# Editing a minibinder against a PTS EIIB type-3 domain-containing protein

The target is a PTS EIIB type-3 domain-containing protein from Bacillota, or possibly one domain of it.

Target sequence: MKAIILCSWGATSSSLAKNVNDEAKKQNIDLEVDAGSTIDFKKKANNYDVALLEPQIRHLKKEIEEIGEKHNVKIDLIDMQAFATFNGKKVLDQILNLFKK

Starting binder: SSMRRFLERLLREVNRMEGLDDDAIIEEMVRVQERAKRRIERTEGLPLKMRKISILEVLIVLAKDAKSPKEAQREQKEFLENLLKEA

Backbone model:
């Protein structure tokens, strides 16, 4: 399973993605999480099962959902408290719940 | 801790907006954001600084998404209170 955290600037998304990857490794979950831009996602949407948007780019949600629908990518906004605390476990749970439908 | 003190100060600043009219809340929110930016700039350590940046970004989102300045203040207060429970 592969997911991406989408942002307008990379420092926060890279740190959060690392924390999610670390938590998935601890739980023996086969998940890889990337950090990237919406431009990266538009080019590589077929590579992902899940994409989460950081709160500051929430205005792009409908556009990203349209792309996700075409490529079977589940889309959501990152939980604000998980984003604010870089809570890798909570974001991991959000990703897994989205993947389950 | 540095994070707890950052959150406590933000909460005190948001609480001072109670009872103000809408225009005064908007003006005070701008000042709170500017003060928070300066505190973040003085924060040592990239992991801690980035967490403070993320918190400020959520406060800004709550201010922009709310139907009124009073609602924004209530939502920011609730958000900060929940973070302090976890700290």
């Amino acid at each position: 399973m592969k997911a991406i955290i989408l942002c307008s600037w990379g420092a926060t998304s890279s740190s959060l993605a690392k924390n999610v990857n670390d938590e998935a490794k601890k739980q023996n979950i086969d998940l890889e999480v990337d950090a990237g831009s919406t431009i990266d996602f538009k080019k590589k949407a077929n590579n992902y099962d899940v994409a989460l948007l950081e709160p500051q780019i929430r205005h792009l949600k409908k556009e990203i959902e349209e792309i996700g629908e075409k490529h079977n990518v589940k889309i959501d906004l990152i939980d604000m408290q998980a984003f604010a605390t870089f809570n890798g476990k909570k974001v991991l749970d959000q990703i897994l719940n989205l993947f389950k439908k | 801790s540095s994070m707890r003190r950052f959150l406590e100060r933000l909460l005190r600043e948001v609480n001072r907006m109670e009872g103000l009219d809408d225009d005064a809340i908007i003006e005070e929110m701008v000042r709170v954001q500017e003060r928070a930016k300066r505190r973040i700039e003085r924060t040592e350590g990239l992991p801690l600084k980035m967490r403070k940046i993320s918190i400020l970004e959520v406060l800004i989102v709550l201010a922009k998404d709310a139907k009124s300045p009073k609602e924004a203040q209530r939502e920011q207060k609730e958000f900060l209170e929940n973070l302090l429970k976890e700290a």

All structures and outcomes here are computed by a model, and none is measured in an experiment.

## 1. Variant p.Ser54Val with p.Val61Phe

What happens when the binder's third helix takes two more hydrophobic side chains, through p.Ser54Val and p.Val61Phe?

Result: By the model, this variant is less likely to bind than the starting design, which remains the incumbent (the best design so far). Binder Ser54 originally rests against target Phe83, and binder Val61 against target Pro55, Arg58 and Met80. After the edits, the model cannot place the binder reliably. Both new side chains are larger, so crowding is plausible, but either could be responsible.

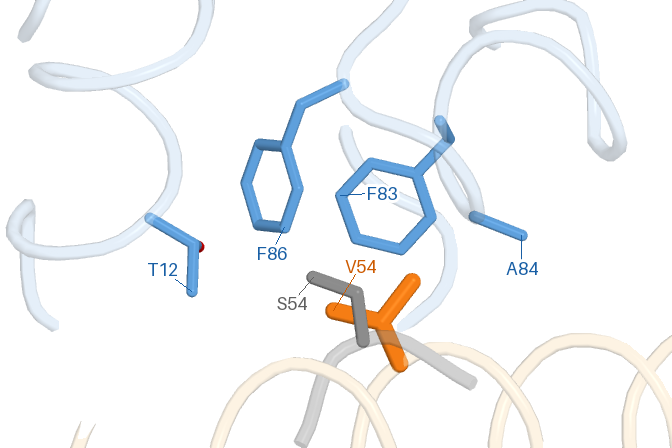
Edit p.Ser54Val, with the old side chain gray, the new one orange, and target Thr12, Phe83, Ala84 and Phe86 blue. Dashes in these pictures mark polar contacts in a single prediction; the text goes by what most predictions agree on, which may be fewer bonds.

## 2. Variant p.Met50Val with p.Asn82Thr

How does the binder fare with p.Met50Val in helix 3 and p.Asn82Thr in helix 4?

Result: The model rates it less likely to bind, and neither edit is kept. In the incumbent, Met50 lies against target Ala11 and Phe86, while Asn82 only grazes target Gln81. The variant has no dependable bound arrangement. Valine may be too short to reach the surface that methionine covers, although its effect cannot be separated from the threonine's.

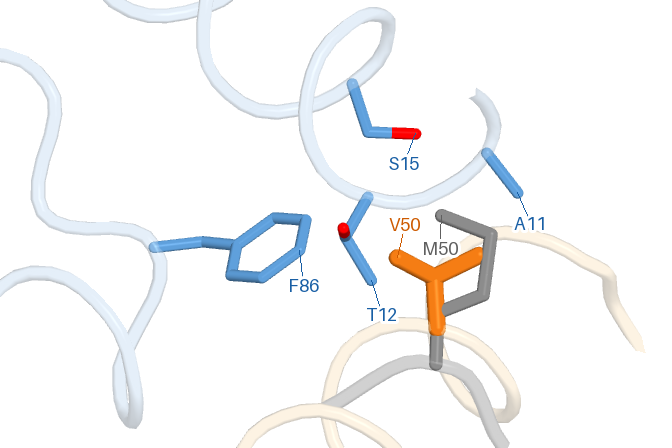
Edit p.Met50Val beside target Ala11, Thr12, Ser15 and Phe86.

## 3. Variant p.Ile55Met with p.Val61Gln

What follows from lengthening two side chains of helix 3 with p.Ile55Met and p.Val61Gln?

Result: Binding becomes less likely in the model, so the incumbent stands. Its Ile55 brushes target Ala84, and its Val61 sits against target Pro55, Arg58 and Met80. Where the replacements would sit is uncertain. A polar amide may be a poor match for the largely nonpolar surface that valine covers, but the methionine could also contribute.

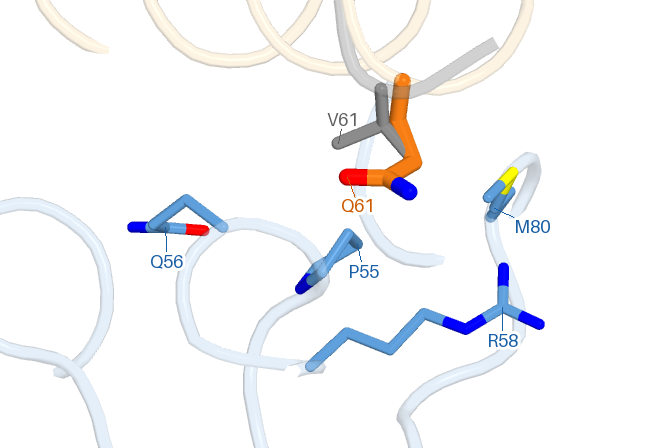
Edit p.Val61Gln with target Pro55, Gln56, Arg58 and Met80.

## 4. Variant p.Ile53Phe

What does an aromatic ring in helix 3 do when it comes from p.Ile53Phe?

Result: The variant is about as likely to bind as the incumbent, by the model, and is not adopted. Neither isoleucine nor phenylalanine keeps a steady contact with the target here, so the added hydrophobic surface probably has little to work against.

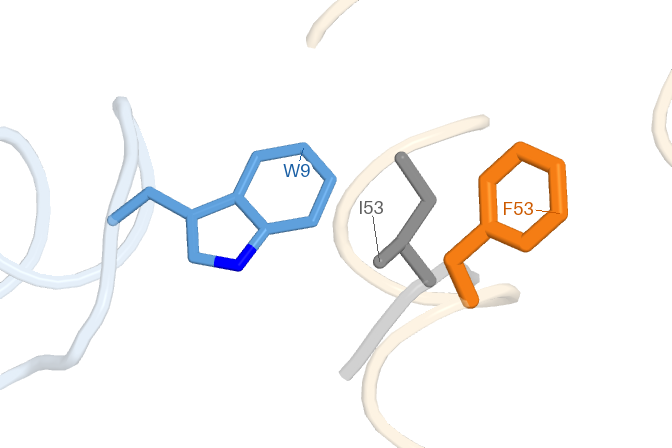
Edit p.Ile53Phe with target Trp9.

## 5. Variant p.Val61Phe with p.Asp65Gln

How do p.Val61Phe and p.Asp65Gln, one turn apart on helix 3, affect the prediction?

Result: Together they make the design less likely to bind, by the model, and both are dropped. Binder Val61 and Asp65 both lean on target Arg58, and the aspartate forms a salt bridge with it. The variant's placement is unreliable. Neutral glutamine cannot keep that charge pairing, and phenylalanine may overfill the space beside target Pro55 and Met80. Either could explain the decline.

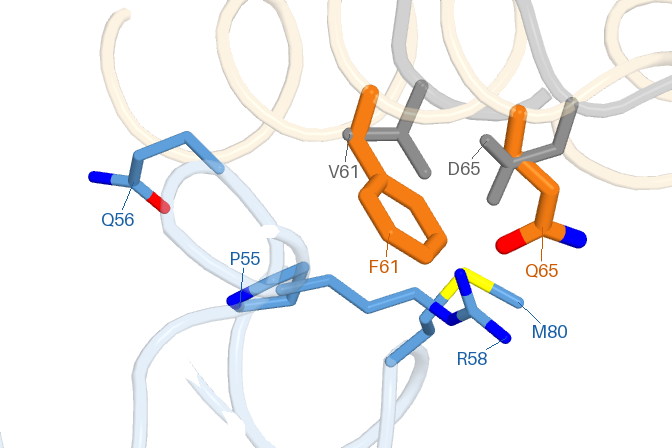
Edits p.Val61Phe and p.Asp65Gln with target Pro55, Gln56, Arg58 and Met80.

## 6. Variant p.Leu62Ala

What is the effect of shortening a helix 3 side chain with p.Leu62Ala?

Result: The model finds this variant less likely to bind, so leucine stays. Binder Leu62 makes only glancing contact with target Met80, yet with alanine the model loses confidence in the complex. So faint a contact hardly explains the outcome. The leucine may help hold the binder's own helices in position.

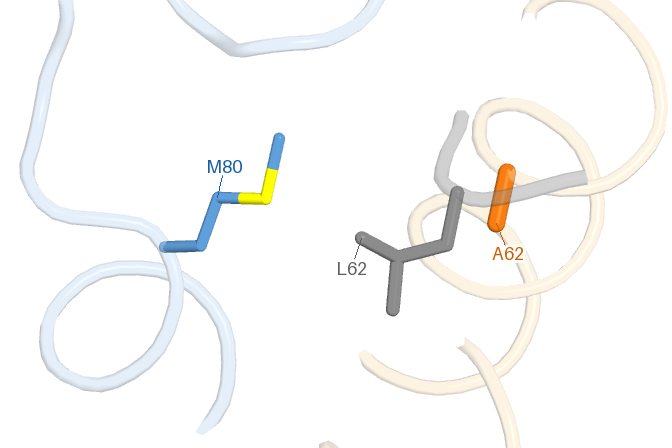
Edit p.Leu62Ala near target Met80.

## 7. Variant p.Ser54Trp

How does the design respond when p.Ser54Trp puts an indole ring on helix 3?

Result: It is less likely to bind, according to the model, and the incumbent is unchanged. The binder's small serine fits against target Phe83, whereas the tryptophan variant yields no trustworthy contacts. This edit stands alone, so the decline belongs to it. A reasonable inference is that the fused rings are too large, or awkwardly shaped, for this site.

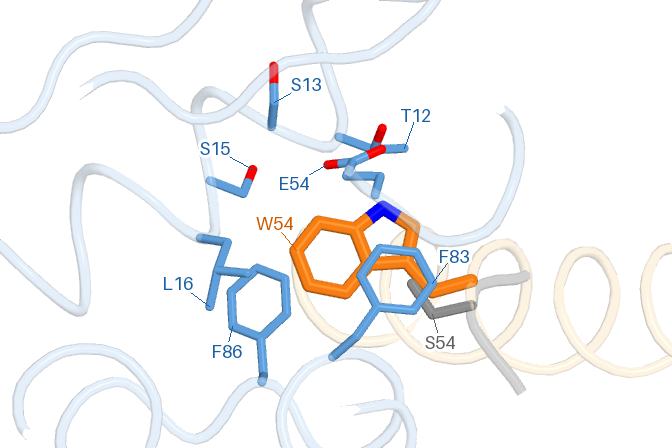
Edit p.Ser54Trp among target residues including Thr12, Ser15, Leu16, Phe83 and Phe86.

## 8. Variant p.Ile53Tyr

What comes of p.Ile53Tyr, which gives helix 3 a ring bearing a hydroxyl?

Result: The modelled likelihood of binding is about the same, and isoleucine is retained. Binder Ile53 has no lasting contact with the target. The tyrosine variant cannot be positioned with confidence, so its contacts are unknown. As with phenylalanine, a ring here brings no evident advantage.

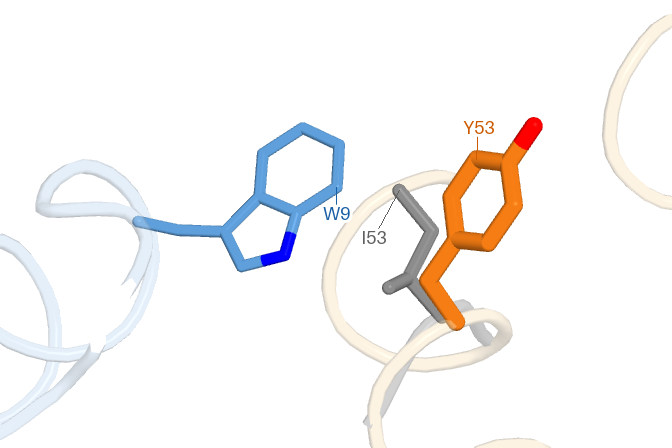
Edit p.Ile53Tyr with target Trp9.

## 9. Variant p.Ile55Thr with p.Glu57Val

What happens when p.Ile55Thr adds a hydroxyl to helix 3 and p.Glu57Val removes a charge?

Result: This variant is more likely to bind, by the model, and becomes the incumbent with both edits. Binder Glu57 only skims target Gln56 and Phe83, but Val57 settles against both. Binder Thr55, like the isoleucine before it, just reaches target Ala84. In helix 4, binder Asn82 gains a backbone hydrogen bond with target Gln81 and binder Glu86 also hydrogen-bonds to it, while binder Phe79 loses its packing there.

A compact nonpolar group probably suits the target's Phe83 ring better than a carboxylate does. The contacts thus point toward Val57, but no variant separates the two edits.

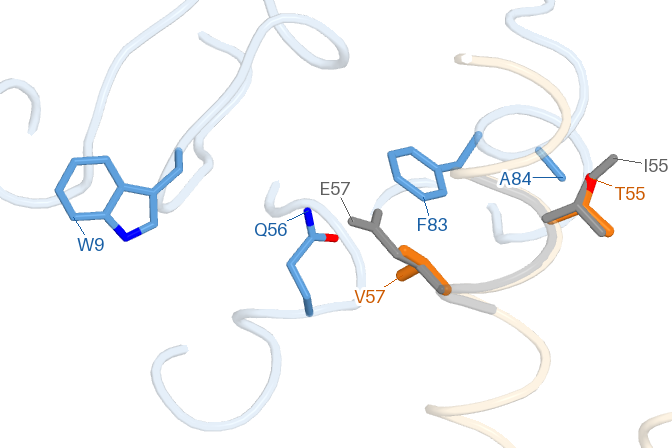
Edits p.Glu57Val and p.Ile55Thr with target Trp9, Gln56, Phe83 and Ala84.

## 10. Variant p.Arg51Met

How does p.Arg51Met, exchanging one long side chain for another in helix 3, compare with the incumbent?

Result: The model judges it more likely to bind, and Met51 is carried forward. Both arginine and methionine lie against target Phe86, and binder Ser54 loses its contact with that ring, so the contacts alone do not explain the gain. Methionine may cover the aromatic surface without the cost of holding a charge beside it.

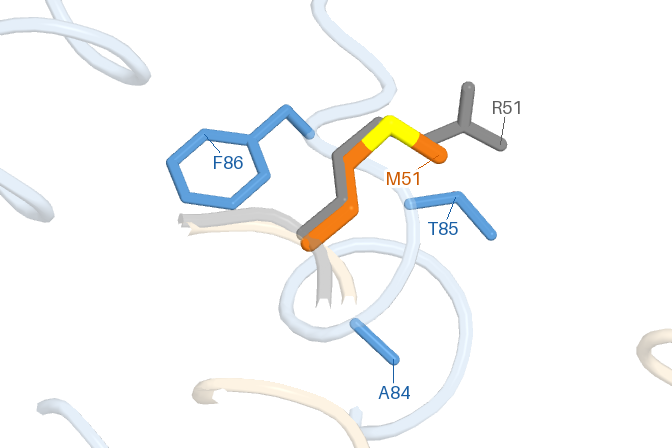
Edit p.Arg51Met beside target Ala84, Thr85 and Phe86.

## 11. Variant p.Val58Ala with p.Phe79Tyr

What do p.Val58Ala in helix 3 and p.Phe79Tyr in helix 4 do together?

Result: They leave the design far less likely to bind, by the model, and are discarded. In the incumbent, Val58 presses on target Met80 and Phe83, and Phe79 now meets target Met80, Gln81 and Ala84. No reliable complex emerges for the variant. Alanine could leave a gap in this mostly hydrophobic patch, and tyrosine could bury a hydroxyl without a partner. Their shares of the loss are unknown.

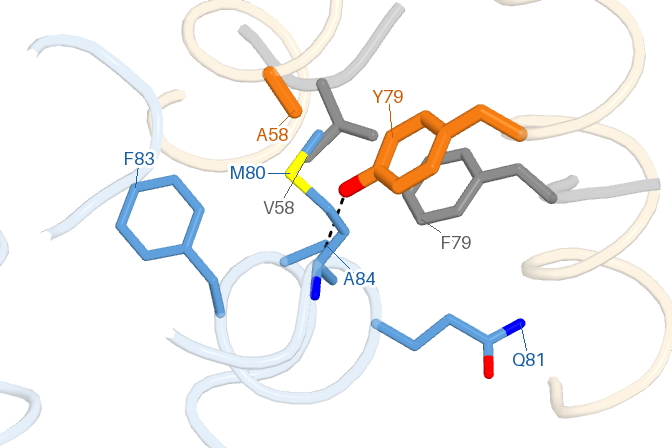
Edits p.Phe79Tyr and p.Val58Ala with target Met80, Gln81, Phe83 and Ala84.

## 12. Variant p.Ser54His

How does the design respond when p.Ser54His puts an imidazole ring on helix 3?

Result: Binding is more likely in the model, and this variant takes over as the incumbent. Binder Ser54 touches target Phe83 and Ala84. His54 keeps those contacts, extends to target Phe86 and forms a hydrogen bond with the backbone of target Phe83. Binder Met51 also gains contact with target Thr85.

Histidine seems to offer a useful combination of size and polarity. It reaches farther than serine and can satisfy a backbone group, with less bulk than the tryptophan tried here earlier.

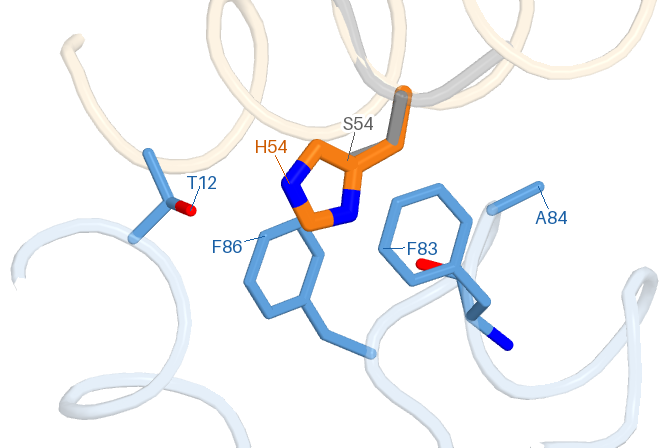
Edit p.Ser54His with target Thr12, Phe83, Ala84 and Phe86.

## 13. Variant p.Val61Tyr with p.Leu83Tyr

What follows when p.Val61Tyr and p.Leu83Tyr place tyrosines on helices 3 and 4?

Result: By the model, the variant is far less likely to bind, so the incumbent holds. Its Val61 rests on target Pro55 and Arg58, and its Leu83 on target Gln81 and Ala84. With the tyrosines, the model finds no convincing fit, perhaps because these sites lack room for rings. Every variant that replaces binder Val61 has fared worse, though each also carries a second edit.

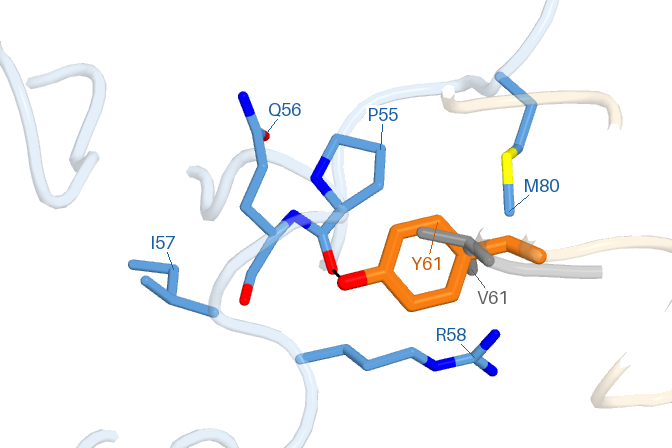
Edit p.Val61Tyr with target Pro55, Gln56, Ile57, Arg58 and Met80.

## 14. Variant p.Arg16Glu with p.Lys52Met

What is the effect of making the binder's charge more negative with p.Arg16Glu in helix 1 and p.Lys52Met in helix 3?

Result: The model sees about the same chance of binding, and the pair is not adopted. Neither position engages the target steadily, before or after. The backbone hydrogen bond between binder Asn82 and target Gln81, absent from the present incumbent, reappears without a clear benefit.

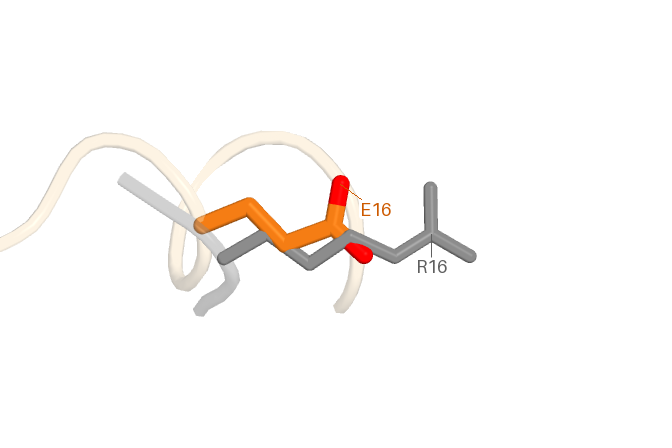
Edit p.Arg16Glu, with no target residue near enough to draw.

## 15. Variant p.Lys64Phe

How does the binder fare when p.Lys64Phe trades a charge for a ring in helix 3?

Result: It comes out less likely to bind in the model, and lysine remains. Both side chains make only marginal contact with target Arg58, so the contacts leave the decline unexplained. This position at the edge of the interface may simply be better served by a side chain that is comfortable in water.

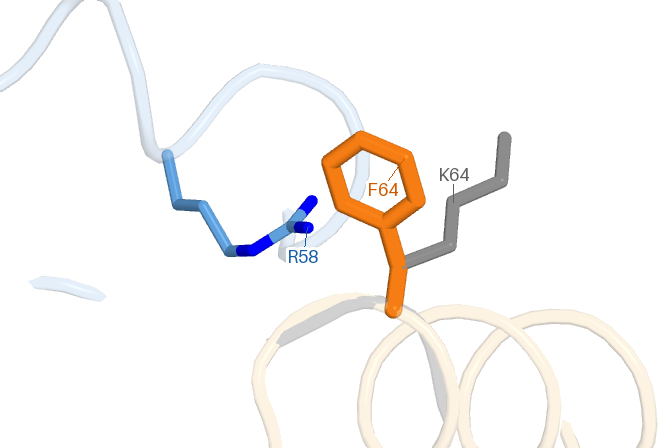
Edit p.Lys64Phe near target Arg58.

## 16. Variant p.Ser2Ala with p.Arg16Glu

What do two edits in helix 1, p.Ser2Ala and p.Arg16Glu, do to the prediction?

Result: The variant is neither clearly more nor less likely to bind, by the model, and the incumbent stays. The old and new side chains all lack steady target contacts. Removing a hydroxyl and reversing a charge this far from the interface appear to matter little.

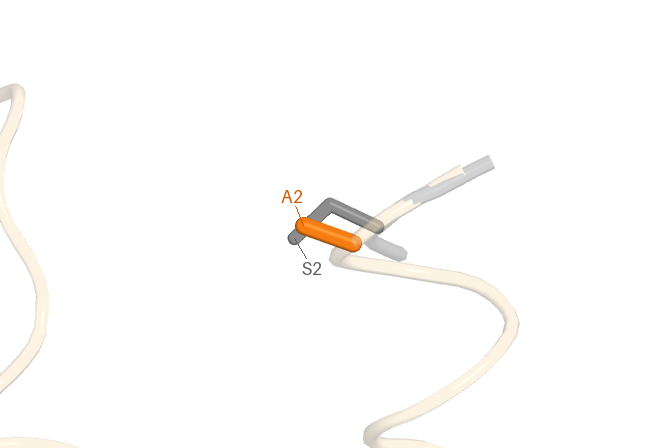
Edit p.Ser2Ala, with no target residue close enough to show.

## 17. Variant p.Gly45Asn with p.Lys52Met

What happens when p.Gly45Asn, in a binder loop, is paired with p.Lys52Met in helix 3?

Result: The model rates this variant more likely to bind, and it becomes the incumbent with both edits. Neither position holds a steady target contact in either form, and binder Leu62 stops packing against target Met80, so the contacts do not account for the gain. An indirect effect on the binder's shape is possible. Variant 14 includes p.Lys52Met without benefit, which hints at the loop edit or the combination, but p.Gly45Asn is never tested alone.

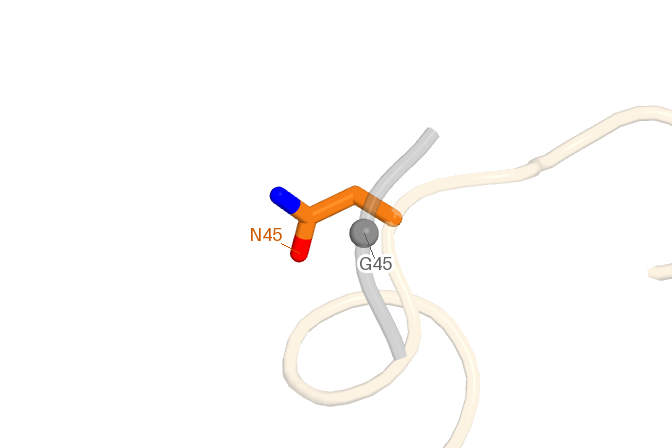
Edit p.Gly45Asn, with no target residue within drawing range.

## What the predictions favor

Variant 17 is the best design overall and is far more likely to bind than the starting design, by the model. It carries p.Gly45Asn, p.Arg51Met, p.Lys52Met, p.Ser54His, p.Ile55Thr and p.Glu57Val, and its interface is predicted with confidence.

Final binder: SSMRRFLERLLREVNRMEGLDDDAIIEEMVRVQERAKRRIERTENLPLKMMMIHTLVVLIVLAKDAKSPKEAQREQKEFLENLLKEA

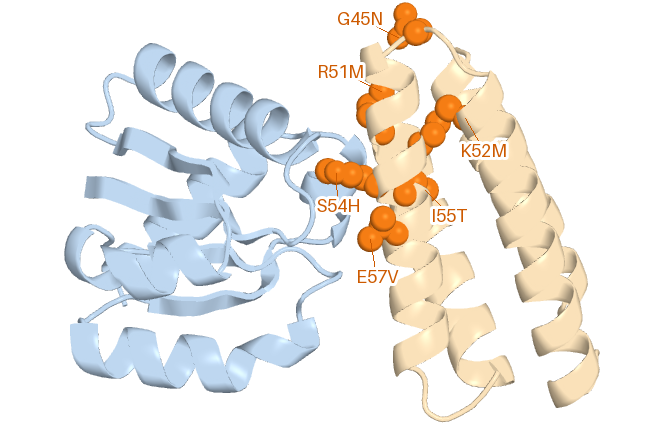
The whole final complex, with the target pale blue, the binder pale orange and the side chains that differ from the start as orange spheres.

The predictions favor a largely nonpolar face on binder helix 3, laid along the target's stretch from Met80 to Phe86. Flexible, uncharged side chains suit one end, where binder Met50 meets target Thr12, Ser15 and Phe86, and binder Met51 meets target Thr85 and Phe86. Binder position 54 does best with a modest polar ring: His54 packs against target Thr12, Phe83, Ala84 and Phe86, and hydrogen-bonds to Thr12 and the Phe83 backbone. Farther along, the binder's compact Val57, Val58 and Val61 together cover target Pro55, Gln56, Arg58, Met80 and Phe83. From helix 4, the hydrophobic Phe79 and Leu83 close around target Gln81 and Ala84.

Polar contacts border this patch. Binder Asp65 and Glu86 form salt bridges with target Arg58 and Lys90, respectively, and binder Asn82 has a backbone hydrogen bond with target Gln81.

Single edits to the binder argue against tryptophan at 54, alanine at 62 and phenylalanine at 64, while rings at 53 offer no predicted gain. Paired edits warn, less directly, against shortening Met50 or Val58, enlarging Val61, neutralizing Asp65, or putting tyrosine at 79 or 83. Overall, the model favors side chains sized to their sites, with nonpolar groups against the target's phenylalanines and acidic groups facing its basic residues.